Interviewer: The target is a NUDIX domain-containing protein from Hyphomicrobiales.

Target sequence: MNARYAIFGVFHRTLGQRFLRWKRSLTLGARVAVIDSQGRFLLVKQSYAPGWLFPGGGVEFGETCEQAALRELHEEAEVTPTGPLVLHGVFSNHTKFPGDHLVIYTLREFAWNGFTPTREIVAAEFFAPDSLPDDTMGSTRRRIDEILGKTARSADW

Starting binder: DDERERRKRDKERAFDLIEELSKELREYVDRNGLSEADFQEAKALLFGFAKRQSAYFPFEEVKVVLEEFRAALENDESLEDAIAILM

Here is the predicted structure of the unmutated complex.
């Protein structure tokens, strides 16, 4: 093996280690099922993807899952909690993003006066579970059915 | 705080890059006879990748991965292989 291959090999392993660190990392997202007194669920619509889903986003370094859920809820939907987040479950998203997991909370006590659309979120609206938009994400429908007691909680998103 | 503000700005920079890359993705989709659904799915994965990874990595690291995706398109690698870079 000549020196050129040895140096190239070390350089590639270093880049590969950084790439593998990214690929092997576990990530957490936190989402909130906000449920009003009429049993309707708050959904948001992203600007860059089809479908309606729960508000939420990534858990950042230095915050708890609840802190991330509350931060994202405020940023995406301008919801102010007035009662507790209640853990619904933790779900693997491995079929879409290996190593990704989602923590889902419910919130039943809150203040909401509507929201201002952002670059990422173009709509936010409460929907009755029997009148969800046709393009509601399948994962969102599954969580709603679990929360309503229609199905057992899945391990998968 | 100041670190969270920086992460938000880094995410916005990644989104700006993805908007540019979306033009190249459109050209790739067209020249490879792929569908509008394929374009929209790949675009959503790019934005989802940036949103998820910007919580943990600075823009320069997210950019490296996005540039690898770009290179895969330029080399006419399969869409499946290009998407795997993001996963």
């Amino acid at each position: 093996m000549n020196a050129r291959y040895a140096i190239f090999g070390v350089f590639h392993r270093t880049l590969g280690q950084r790439f593998l660190r990214w690929k092997r990392s576990l990530t957490l997202g936190a989402r909130v099922a906000v449920i009003d007194s009429q049993g309707r669920f708050l959904l948001v619509k992203q600007s860059y993807a089809p479908g309606w889903l729960f508000p939420g986003g990534g858990v950042e370094f230095g915050e708890t899952c609840e802190q991330a859920a509350l931060r994202e809820l405020h940023e995406e939907a301008e919801v102010t909690p007035t009662g507790p987040l209640v853990l619904h479950g933790v779900f693997s998203n491995h079929t879409k993003f290996p190593g990704d997991h989602l923590v889902i909370y419910t919130l039943r006590e809150f203040a909401w006066n509507g929201f201002t659309p952002t670059r990422e979120i173009v709509a936010a609206e409460f929907f009755a579970p029997d009148s969800l938009p046709d393009d509601t994400m399948g994962s969102t429908r599954r969580r709603i059915d679990e929360i309503l007691g229609k199905t057992a909680r899945s391990a998968d998103w | 705080d100041d670190e969270r503000e920086r992460r938000k700005r880094d995410k916005e920079r990644a989104f700006d890059l993805i908007e540019e890359l979306s033009k190249e993705l459109r050209e790739y989709v067209d020249r490879n006879g792929l569908s509008e659904a394929d374009f929209q799915e790949a675009k959503a994965l790019l934005f989802g990748f940036a949103k998820r990874q910007s919580a943990y990595f600075p823009f320069e690291e997210v950019k490296v991965v996005l540039e690898e995706f770009r290179a895969a398109l330029e080399n006419d690698e399969s869409l499946e292989d290009a998407i795997a870079i993001l996963m």

Designer: Every structure and binding outcome here is a prediction from a modeled interface, not a measurement.

Interviewer: Which direction does binding move with the binder substitutions R4→E, K8→N, F15→L and D16→E?

Designer: Sharply downward, in the prediction. In the parent sequence, R4 forms salt bridges with target E60 and E63, K8 with target E75, and D16 with target R119, while F15 rests against target Y48, R119 and E120. This candidate has no reliable modeled placement, so new contacts are unknown. Putting an acid beside the target's acids is one plausible cause.

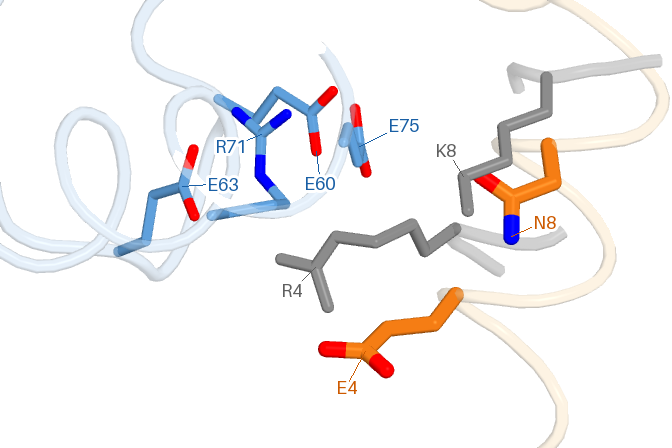
R4→E and K8→N near target E60, E63, R71 and E75, with old side chains gray, new ones orange and target residues blue. Throughout, dashed lines are the polar contacts of just the one model drawn; the discussion ignores those that don't recur across predictions.

Interviewer: Does binding get worse or better with K8→N and R52→E?

Designer: Worse, the prediction says. K8 gives up the charge that pairs with target E75, and R52, which lies against target F97, turns negative near target D100. Either could hurt, but the complex is too uncertain to tell.

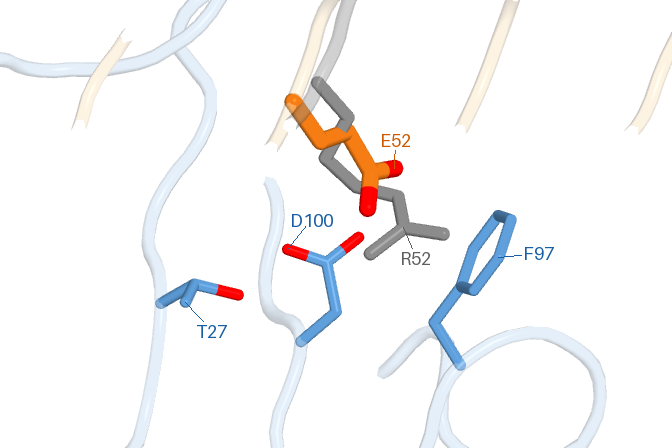
R52→E with target T27, F97 and D100.

Interviewer: Should the combination L45→A, K51→Y, R52→H and E68→D be avoided?

Designer: Not necessarily; it's predicted to be neutral. A45 loses leucine's contact with target F97. Y51 trades salt bridges with target E76 and E120 for a hydrogen bond to target S47 and contact with Y48. H52 keeps target F97 and adds D100, while D68 newly reaches target R13. Gains may offset losses, and the parent sequence stays.

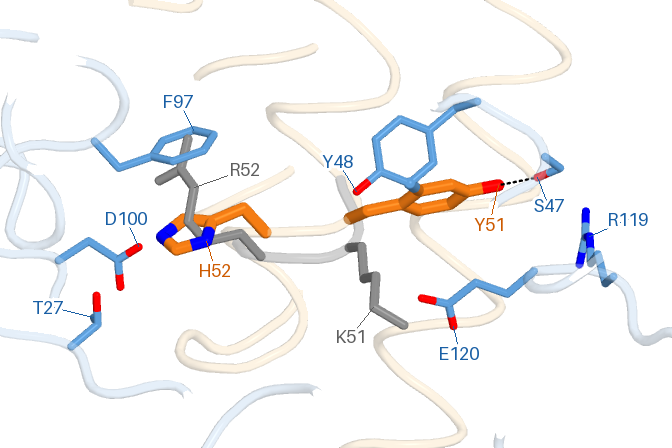
K51→Y and R52→H with target S47, Y48, F97, D100 and E120.

Interviewer: Are E19→W and F47→L deleterious to binding?

Designer: Yes, severely so in the prediction. They remove a salt bridge to target R119 and an aromatic ring lying against target Y48. Both losses could matter, though no dependable arrangement emerges to show what the replacements do.

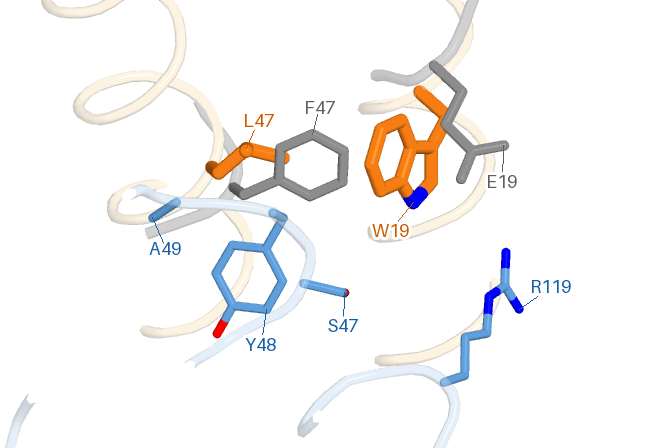
F47→L and E19→W with target Y48 and R119.

Interviewer: Do F15→A and F49→L improve binding, or are they a liability?

Designer: They're a predicted liability. F15 spans target Y48, R119 and E120, whereas alanine only grazes R119, and the neighboring salt bridges from binder K11 and E12 disappear. L49 keeps target W22 and adds F97, so I suspect the missing ring at binder position 15.

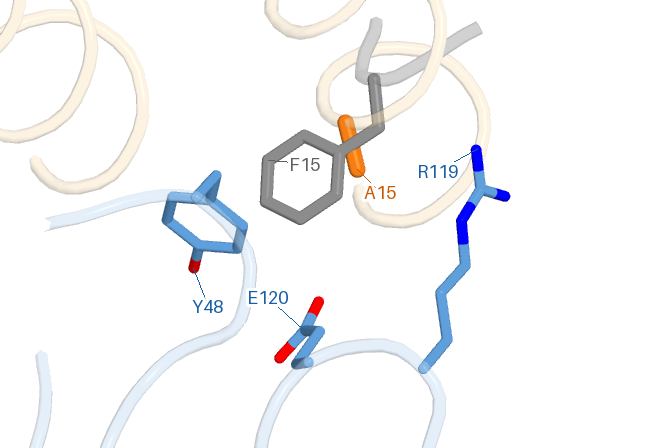
F15→A with target Y48, R119 and E120.

Interviewer: Before I put R4→N and E12→N on the order sheet, do they hurt binding?

Designer: Yes, predicted binding suffers. R4 loses its salt bridges to target E60 and E63, and E12 loses its bridge to target R119. The uncharged asparagines only brush E60 and R119, suggesting that polarity alone can't replace complementary charge here.

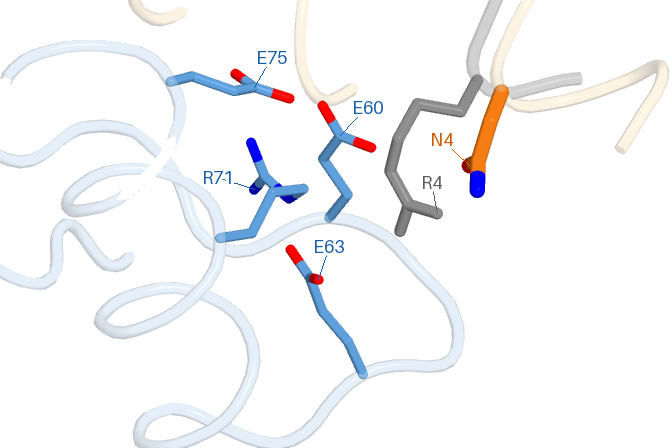
R4→N with target E60, E63, R71 and E75.

Interviewer: Which way does binding move with K8→L, K11→Q, L45→F and F47→Y?

Designer: Downward, as modeled. The lysines that pair with target E75 and E120 become uncharged, and the side chains facing target F97 and Y48 grow. Lost electrostatic attraction is a reasonable guess, but the binder's position is too uncertain to check it.

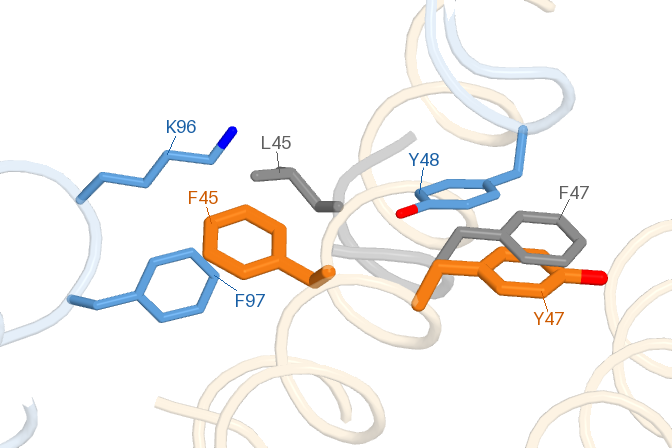
L45→F and F47→Y with target Y48, K96 and F97.

Interviewer: Can you tell me whether binding gets worse or better with K8→Y, K11→R, F47→W and Q53→R?

Designer: Worse, most likely. Y8 loses the bridge to target E75. R11 sits near the like-charged target R71 instead of pairing with E120. W47 still meets target Y48, and R53 still meets target W22, but without glutamine's hydrogen bond. Poorer charge pairing may contribute.

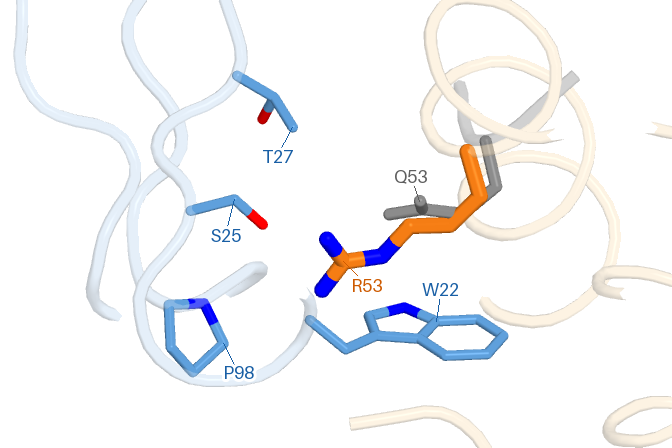
Q53→R with target W22, S25, T27 and P98.

Interviewer: Should L45→M and Q53→M be avoided?

Designer: No, together they boost predicted binding, and this candidate becomes the parent sequence. M45 keeps target F97 and extends to K96. M53 stays against target W22, giving up the hydrogen bond. Flexible, nonpolar methionine plausibly suits these aromatic surfaces. Binder R52 also gains contact with target T27 and D100.

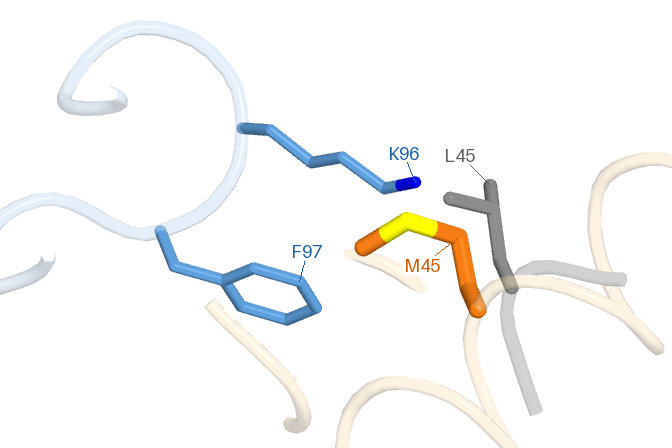
L45→M with target K96 and F97.

Interviewer: Are E12→D and F47→Y deleterious?

Designer: No, they're neutral in the prediction, so neither is kept. The shorter D12 has less contact with target R119 but preserves the salt bridge, and Y47 lies against target Y48 as phenylalanine does. Retaining the charge and the ring appears sufficient.

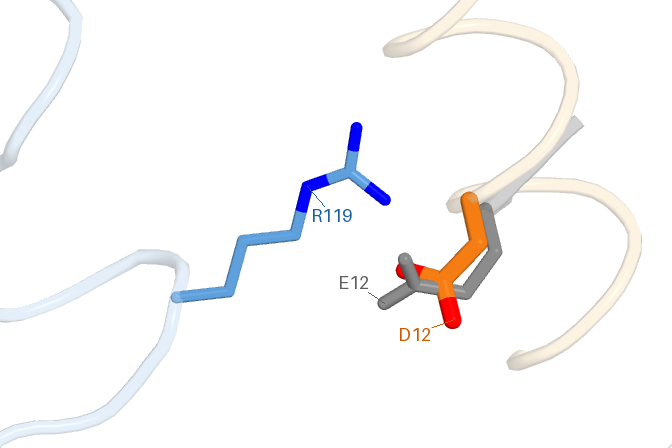
E12→D with target R119.

Interviewer: Do Y56→I and M87→Q improve binding, or are they a liability?

Designer: Neither; predicted binding holds level and the parent sequence stands. Y56 touches target T27, V59 and F61 and hydrogen-bonds to the backbone of L28 and V59. Isoleucine keeps only F61, while binder A55 gains target G58. Q87 trades methionine's contacts with target K23, K96 and P98 for a hydrogen bond to K96's backbone. The tyrosine seems surprisingly dispensable.

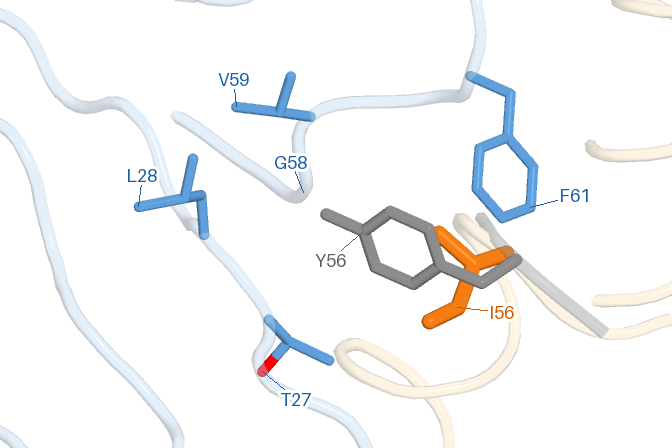
Y56→I with target T27, L28, G58, V59 and F61.

Interviewer: Before I order G48→S, M53→L, E68→Q and A84→R, do they hurt binding?

Designer: No, they're predicted to help, and all enter the parent sequence. Where glycine only skims target F97, S48 rests against it and hydrogen-bonds to target K96. L53 keeps target W22. E68 has no steady partner, but Q68 meets target R13 and hydrogen-bonds to Q17. R84, like alanine, hardly reaches target K23. The new polar contacts may explain the gain, though none is tested alone.

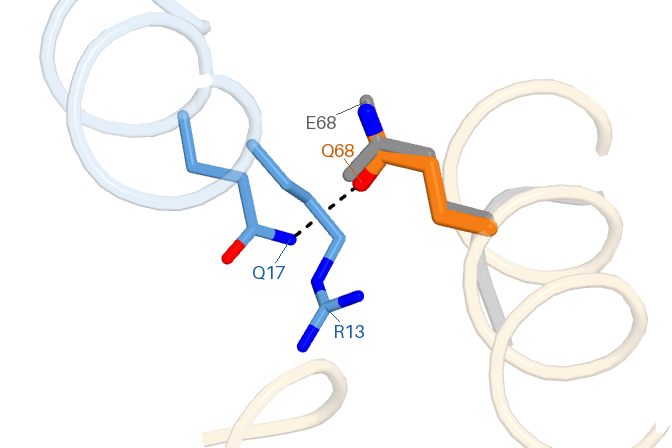
E68→Q with target R13 and Q17.

Interviewer: Which direction does binding move with R52→F and Y56→R?

Designer: Steeply downward, by prediction. F52 keeps target F97 and D100 but loses arginine's hydrogen bond to T27. R56 forms a salt bridge with target D100 in place of tyrosine's backbone hydrogen bonds. Farther away, binder R4 loses target E60 and E63, which suggests that the binder shifts at a cost the new bridge can't repay.

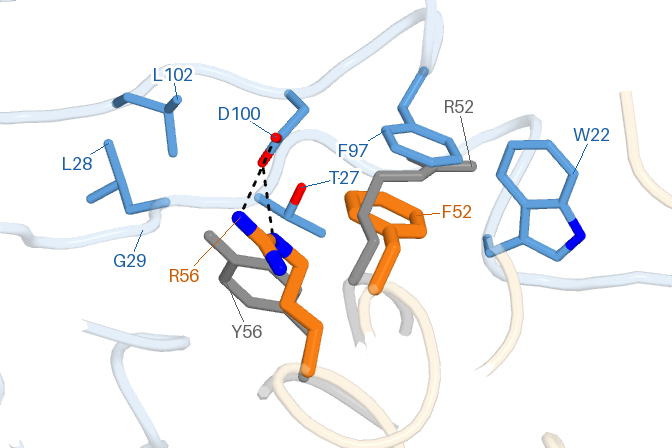
Y56→R and R52→F with target T27, L28, F97 and D100, the old binder laid onto the new pose.

Interviewer: Is binding worse or better with E12→Q and R52→I?

Designer: Probably worse. Uncharged Q12 lets go of target R119. I52 still touches target T27 and F97, but loses D100 and can't supply the side-chain hydrogen bond to T27. Binder K51 also loses its bridge to target E120. Nonpolar contact seems a poor exchange for these interactions.

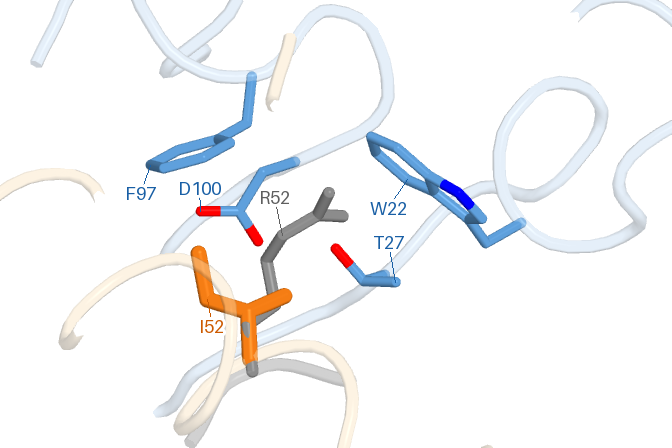
R52→I with target W22, T27, F97 and D100.

Interviewer: Should A44→V and M87→L be avoided?

Designer: As a pair, yes; predicted binding drops. V44 meets target A49 just as alanine does. L87 moves to target F97, giving up K96 and a backbone hydrogen bond to K23. Binder M45 loses target K96, F49 loses F97, and R52 loses its hydrogen bond to T27. The branched side chains may disturb the surrounding fit.

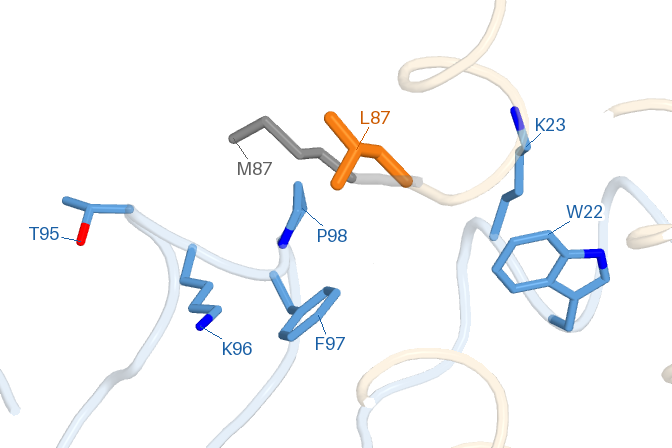
M87→L with target K23, K96, F97 and P98.

Interviewer: Are K43→R and Y56→T deleterious?

Designer: No, they're predicted to be advantageous, and both are kept. K43 only grazes target Y48, and R43 is similarly marginal against S47 and Y48. T56 gives up tyrosine's contacts with target T27, L28 and V59 and touches F61, while binder A55 gains target G58. A smaller residue might let the helix settle closer, but isoleucine gives similar contacts in a neutral candidate, so the contacts don't fully explain the gain.

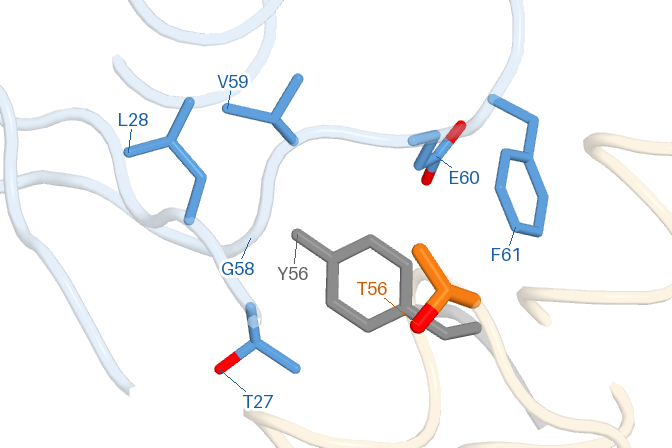
Y56→T with target T27, L28, G58, V59 and F61.

Interviewer: Which design comes out best overall?

Designer: That last candidate, with a confidently modeled interface and predicted binding far better than the start. It carries K43→R, L45→M, G48→S, Q53→L, Y56→T, E68→Q and A84→R.

Final binder: DDERERRKRDKERAFDLIEELSKELREYVDRNGLSEADFQEARAMLFSFAKRLSATFPFEEVKVVLEQFRAALENDESLEDAIRILM

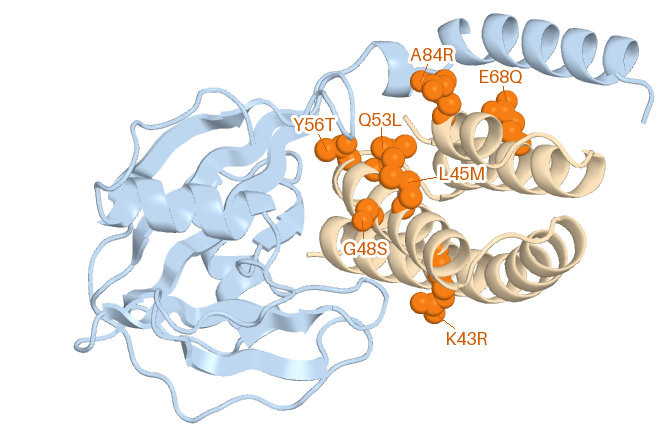
The whole final complex, with the target pale blue, the binder pale orange and side chains that differ from the start as orange spheres.

Interviewer: What does this target want from a binder?

Designer: The predictions favor complementary charge along the binder's first helix: positive R4 and R7 toward target E60, with R4 also reaching E63, K11 toward E120, and negative D16 toward R119. They also favor keeping an acid at binder position 12, although its bridge isn't seen in the final model.

Around the target's aromatic residues, they favor rings at binder positions 15 and 47 against Y48, methionine at 45 against K96 and F97, and nonpolar F49, L53, F57 and V65 around W22. Binder R52 contributes both hydrogen bonding and charge at target T27 and D100, and K51 pairs with target E76 and E120. Small polar residues at binder positions 48 and 56, and glutamine at 68 facing target Q17, accompany predicted gains.

They disfavor neutralizing or reversing the first helix's paired charges, shrinking F15 or F47, making binder position 52 acidic or purely nonpolar, and combining V44 with L87. Every candidate changes several residues at once, so each single-position preference remains an inference.